A flat protein surface offers a binder no pocket to fill, so nonpolar side chains must be covered from across the interface without stranding nearby charges. The target here is a barstar (barnase inhibitor) domain-containing protein from Gammaproteobacteria. Its site is mostly strand, with nonpolar C54, I56 and F91, loop residues M1 and P52, and charged K2, K87 and E93. Every structure and outcome below is computed, and none is measured.

Target sequence: MKVIIDWSEIQSPDDYFSQLLPQVGAPDWHGRNLNALADSLVTGGINKLEPPFCLINLQTGSVPPELQDFVTGLNEIYDEASSNGRKISVFSE

Starting binder sequence: KKKKKKKKVEELEDEDEEFIIQVGGRTFRIPNTDNLKEVIEIIIEIIDRFEEIIEEADEDDEEYKELLSELFDKVEEIYEKVKKKRKQ

Structure prediction before any mutation:
Amino acid sequence: MKVIIDWSEIQSPDDYFSQLLPQVGAPDWHGRNLNALADSLVTGGINKLEPPFCLINLQTGSVPPELQDFVTGLNEIYDEASSNGRKISVFSE
Amino acid sequence: KKKKKKKKVEELEDEDEEFIIQVGGRTFRIPNTDNLKEVIEIIIEIIDRFEEIIEEADEDDEEYKELLSELFDKVEEIYEKVKKKRKQ
Repeated sequence: MKVIIDWSEIQSPDDYFSQLLPQVGAPDWHGRNLNALADSLVTGGINKLEPPFCLINLQTGSVPPELQDFVTGLNEIYDEASSNGRKISVFSE
Repeated sequence: KKKKKKKKVEELEDEDEEFIIQVGGRTFRIPNTDNLKEVIEIIIEIIDRFEEIIEEADEDDEEYKELLSELFDKVEEIYEKVKKKRKQ
């Protein structure tokens, strides 16, 4: 089970969710924001793909500077899920 | 009894040619390289192959999750070692 994010194609948070949500099998009503993601990953029972899974970030040198706060928020969410026993292993190159 | 502990068995994870991972009775190898992109590509390949093996073994969902979590822990450890080298 793996989710692959290509940051060379991401210019906005919406672009990120367009890559992430299909891969985790999120329902069409899933919010496209960090609060919705935190809810689905930490609480669970919403997405088809549940932890444990790995998340692989490619081309992280291409992350626009204006998305750094968004990336920080993503990493906090993945760390929180793993700390609660919902293991999401994150690899970035 | 032979007591040749130096560079025998799986203690050779950081300066030799390969890191070795054993999960679910399977063995996987990751090159000892400082190329983070190469390591991640190999990690992806190992995960894909491991999932194929587990699916063919017809494991139940809980056993599947435990084996995957064990695999992820071990590959993450290697990834962190490689990442730490690059941040020097």

The 88-residue binder meets the site with two helices: helix 1 supplies the contacts from L36 to E51, and helix 2 those from K65 to Y79. All mutations are in the binder, and each variant is compared with the baseline, the best design so far.

## Variant 1: I40->S

Binder I40, in helix 1, packs against target F91, S92 and E93. As far as binding the target goes, I40->S is predicted to be detrimental. Serine only grazes E93, and binder I43 also loses its contact with F91. A small polar side chain probably leaves this patch poorly covered. The baseline stays.

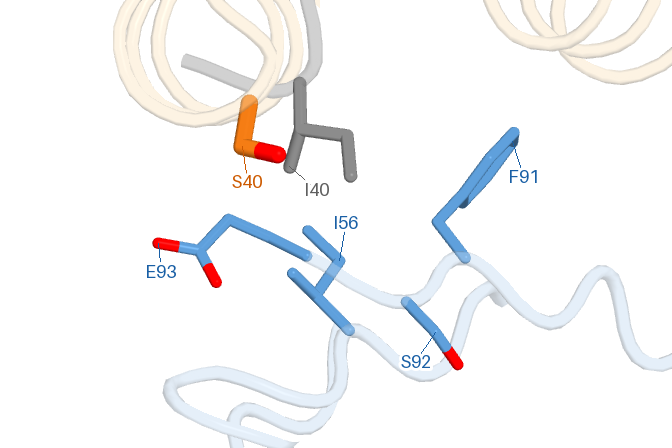
I40->S near target F91, S92 and E93, with the old side chain gray, the new one orange and target residues blue. Each close-up shows one of several predicted models, with close polar atoms joined by dashes; the discussion ignores those that don't recur across predictions.

## Variant 2: S69->W and F72->S

In helix 2, S69 skims target P52 and K87, while F72 spans P52, F53, C54, K87 and S89. The doubly mutated binder is predicted to grip the target about as tightly. S72 keeps only faint contacts, but W69 rests on K87 and binder L68 reaches target M1. The new ring may offset the lost one, though neither mutation is tested alone. Neither is kept.

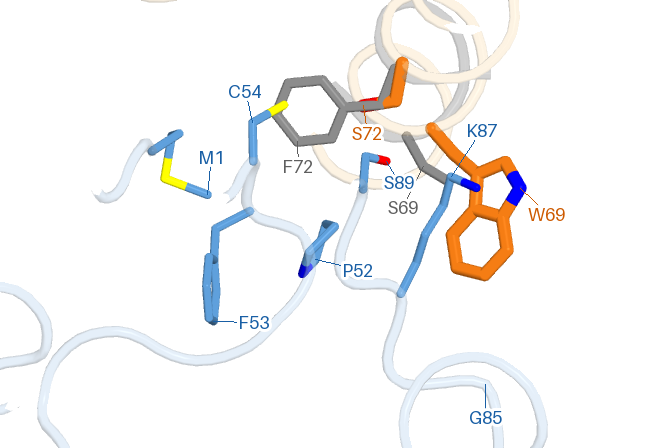
S69->W and F72->S beside target P52, F53, C54, K87 and S89.

## Variant 3: E51->K and K65->N

Binder E51 lies against target M1 and hydrogen-bonds to its backbone, and K65 touches target P52. Probably, these mutations leave the binder holding the target just as tightly in the model. K51 loses the hydrogen bond but still packs on M1, and N65 still meets P52. Packing may matter more than charge here. The baseline is unchanged.

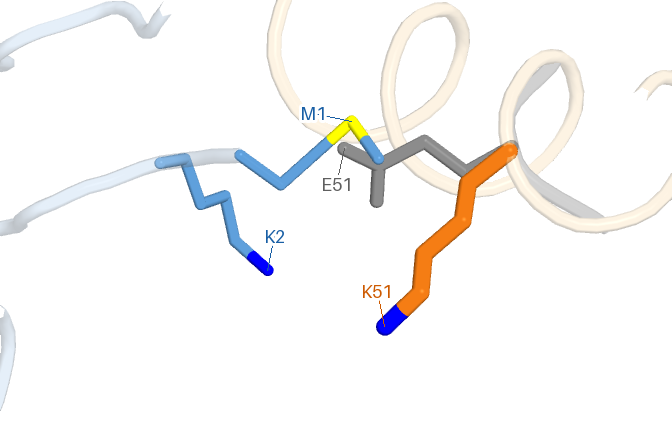
E51->K next to target M1 and K2.

## Variant 4: K37->E and I44->A

In helix 1, K37 brushes target E93, and I44 sits on target K2 and I56. For predicted binding, the pair is neutral. E37 packs against E93 despite their like charges, and A44 keeps K2 but loses I56. Both changes look unfavorable, so the contacts do not explain the tolerance. Neither carries forward.

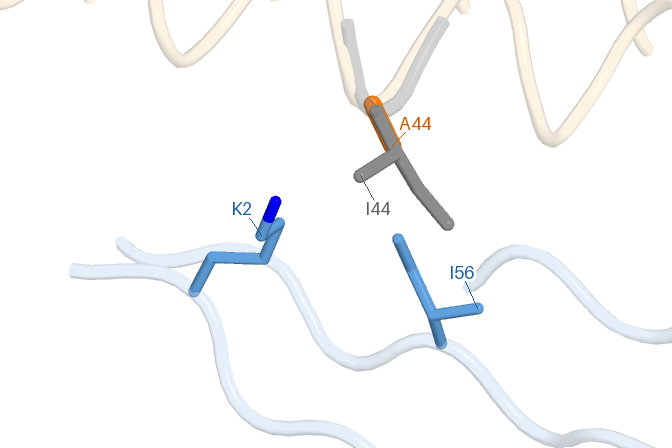
I44->A facing target K2 and I56.

## Variant 5: I43->V and L68->M

Binder I43 contacts target F91, and L68 contacts target P52. This form of the binder has about the same computed grip. V43 has no steady target contact and M68 barely reaches M1, while binder S69 settles against P52. Other residues still covering F91 and P52 may cushion the losses. The baseline stands.

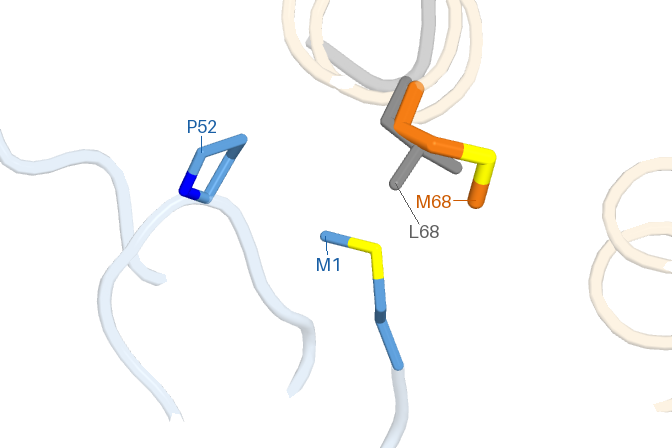
L68->M near target M1 and P52.

## Variant 6: I44->T

Binder I44 bridges target K2 and I56. I44->T is expected to leave binding about as tight. Threonine, also branched at its beta carbon, keeps both contacts. With alanine tolerated in variant 4, this position seems undemanding. I44 stays.

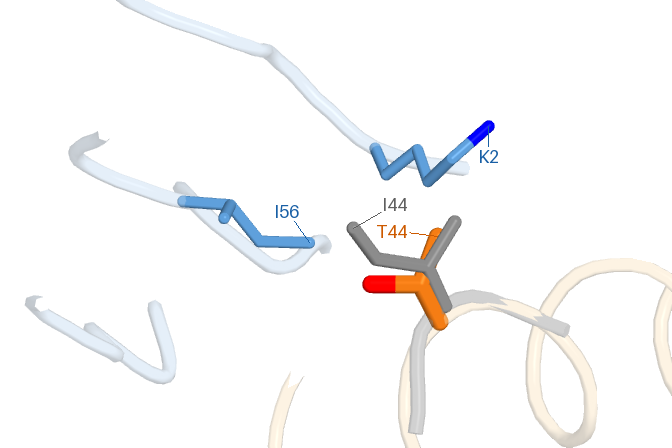
I44->T against target K2 and I56.

## Variant 7: I40->H

The baseline isoleucine lies on target F91, S92 and E93. For binding, I40->H is predicted to be strongly detrimental. The model finds no reliable docked arrangement, so new contacts cannot be assigned. A flat, polar ring may fit badly where a compact aliphatic group sat. The mutation is dropped.

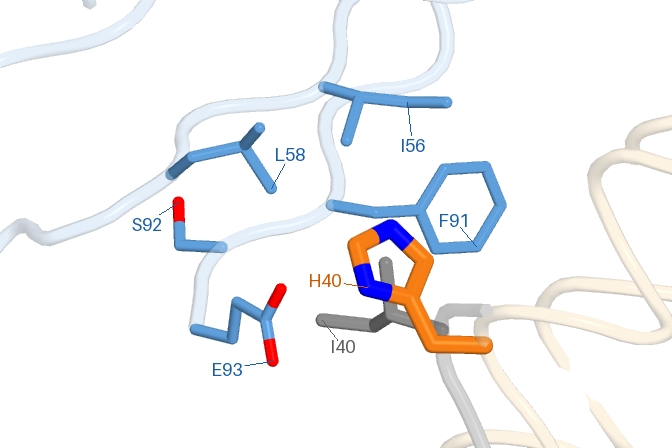
I40->H with target I56, L58, F91, S92 and E93.

## Variant 8: D73->S

Binder D73, in helix 2, forms a salt bridge with target K87. The D73->S form is predicted to grip just as tightly. Serine makes no lasting target contact. The bridge may be dispensable because binder E76 also pairs with K87. D73 is retained.

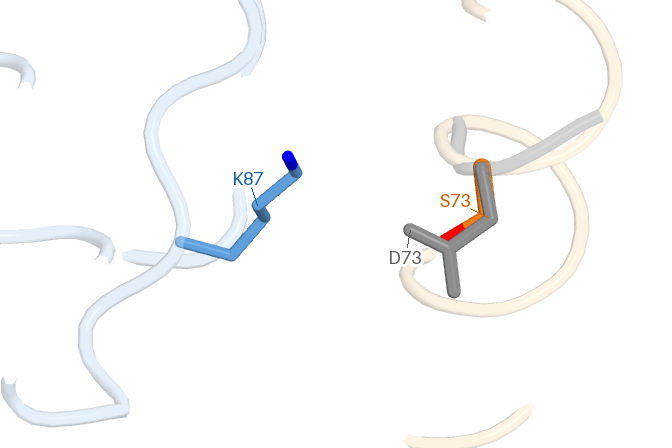
D73->S opposite target K87.

## Variant 9: L36->T and I40->V

Binder L36 touches target E93, and I40 covers F91, S92 and E93. The pair probably leaves predicted binding unchanged. T36 still meets E93, and V40 keeps F91 and E93 but not S92. Unlike serine or histidine, valine preserves the branched, nonpolar character, which likely explains the tolerance. The baseline holds.

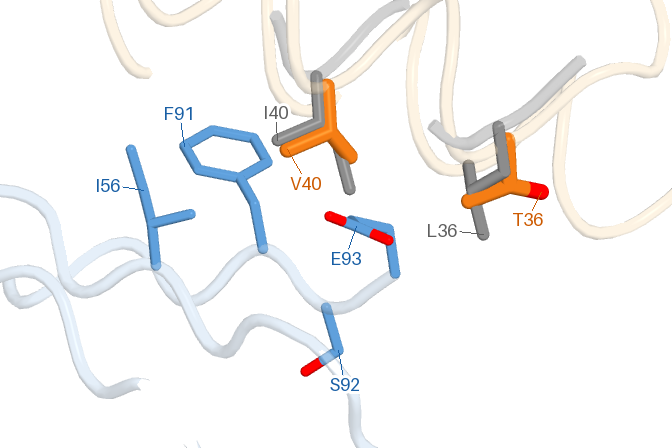
L36->T and I40->V near target F91, S92 and E93.

## Variant 10: E76->K

Binder E76 forms a salt bridge with target K87 and packs on F91. In terms of computed binding, E76->K is neutral. K76 stays on F91 and hydrogen-bonds to the backbone of target V90, while binder S69 hydrogen-bonds to K87. Binder I40, I47 and F72 lose contact with target F91, C54 and S89, respectively. Gains and losses may cancel, and E76 remains.

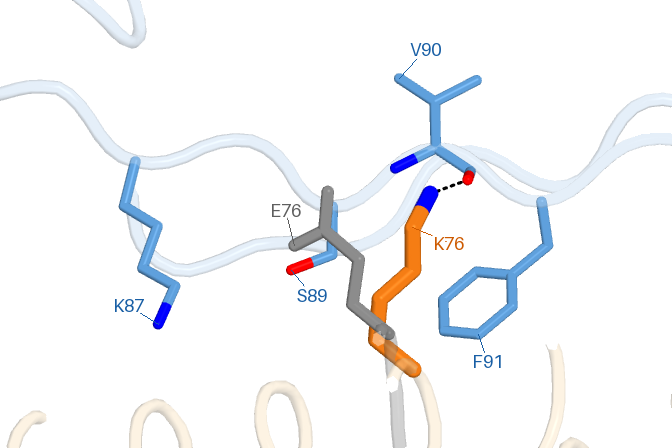
E76->K among target K87, S89, V90 and F91.

## Variant 11: I40->K

Binder I40 again starts out against target F91, S92 and E93. The I40->K form is predicted to grip far less tightly. No dependable complex emerges. Although lysine could in principle pair with E93, placing a charge beside F91 probably costs more, consistent with the other polar replacements here. It is discarded.

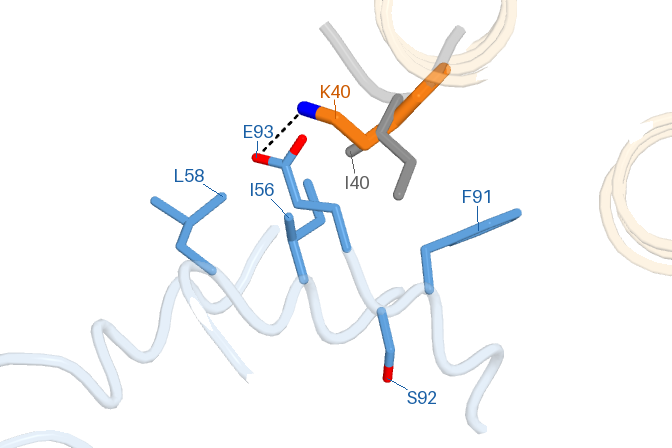
I40->K with target I56, L58, F91, S92 and E93.

## Variant 12: D48->N

Binder D48, in helix 1, makes a salt bridge with target K2. D48->N is expected to leave the binder attached just as tightly. Asparagine hydrogen-bonds to K2 instead, suggesting that a neutral polar partner suffices. The baseline keeps D48.

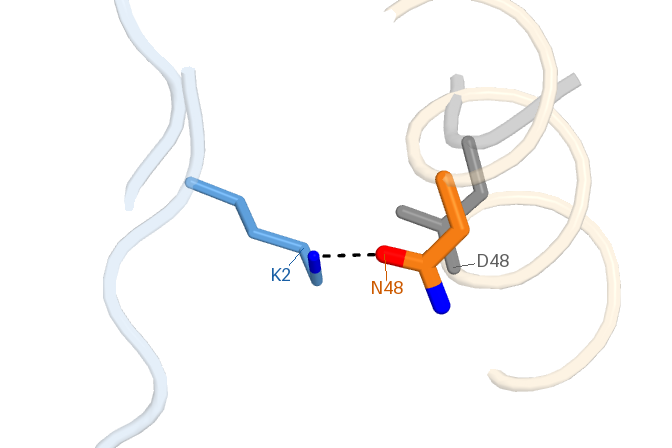
D48->N beside target K2.

## Variant 13: E51->A and D73->S

Binder E51 packs on target M1 and bonds to its backbone, and D73 pairs with target K87. For predicted binding, the combination is severely detrimental. The binder has no convincing placement. D73->S alone was neutral, so suspicion falls on E51->A, although a joint effect remains possible. Lysine was tolerated at 51, so alanine may simply be too short to cover M1. Neither is adopted.

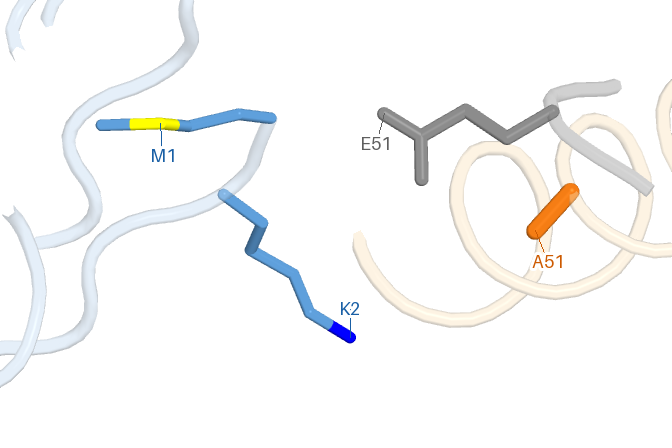
E51->A near target M1 and K2.

## Variant 14: I44->M

Binder I44 rests on target K2 and I56. The I44->M form has an essentially unchanged predicted grip. Flexible methionine keeps both contacts, further evidence that this position accepts varied shapes. The baseline is the same.

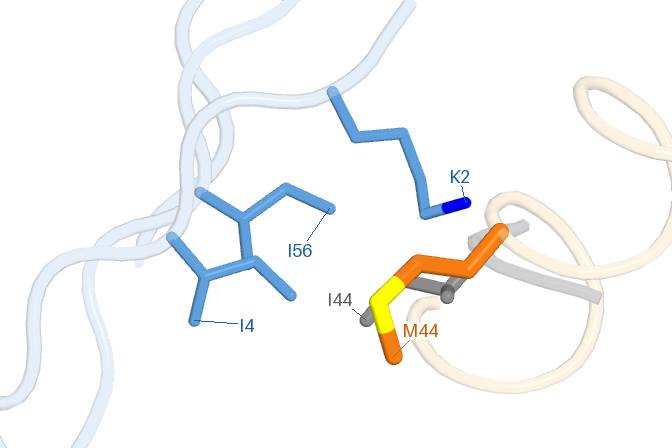
I44->M alongside target K2, I4 and I56.

## Variant 15: I47->V

Binder I47, in helix 1, packs against target C54. Probably, I47->V leaves the binder holding the target more tightly, according to the prediction. Valine keeps C54 and adds M1 and K2, and binder L68 also gains M1. Removing one carbon may let the helices settle closer to the target's N-terminus. This variant becomes the baseline.

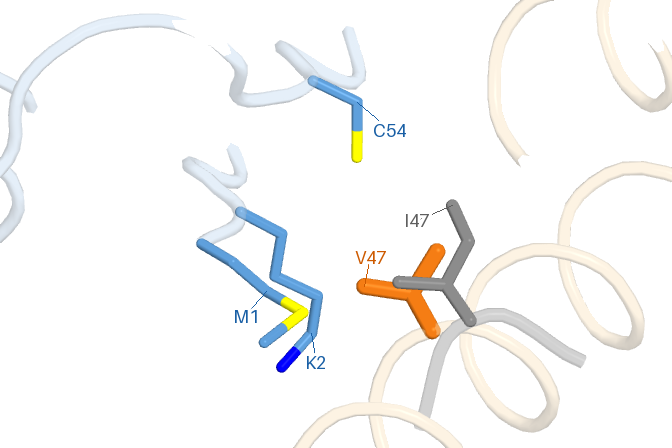
I47->V with target M1, K2 and C54.

## Variant 16: I40->V and V75->L

On the V47 baseline, I40 touches target F91, S92 and E93, and V75 in helix 2 touches F91. As for binding, the pair is predicted to be beneficial. V40 now packs only on E93, and L75 stays on F91. Binder F72 gains packing on target K87, and Y79 on S92. The larger leucine may complement the smaller valine around F91, but neither mutation is isolated. Both carry forward.

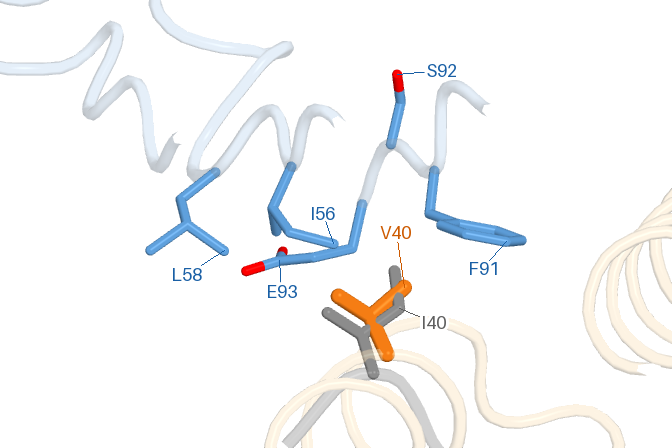
I40->V near target I56, F91, S92 and E93.

## What this target wants

The best design is variant 16, which carries I40->V, I47->V and V75->L. It is predicted to bind far better than the start, with a confidently modelled interface.

Final binder sequence: KKKKKKKKVEELEDEDEEFIIQVGGRTFRIPNTDNLKEVVEIIIEIVDRFEEIIEEADEDDEEYKELLSELFDKLEEIYEKVKKKRKQ

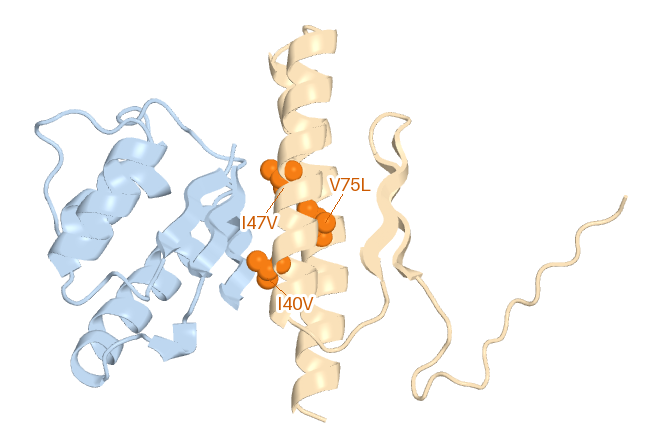
The whole final complex, with the target pale blue, the binder pale orange and side chains that differ from the start as orange spheres.

The predictions favor nonpolar cover over the target's strands. Binder position 40 needs a branched aliphatic side chain, isoleucine or valine. Valine is preferred to isoleucine at 47, against target M1, K2 and C54, and leucine at 75 suits target F91 when paired with V40. Binder I43 and Y79 also cover F91, while F72 spans target P52 to C54, K87 and S89. Position 51 appears to need enough length to lie on target M1, with either charge.

The salt bridges from binder 48, 73 and 76 each seem replaceable, and position 44 tolerates several uncharged side chains. The predictions argue against polar or charged residues at 40, and against alanine at 51, at least together with serine at 73.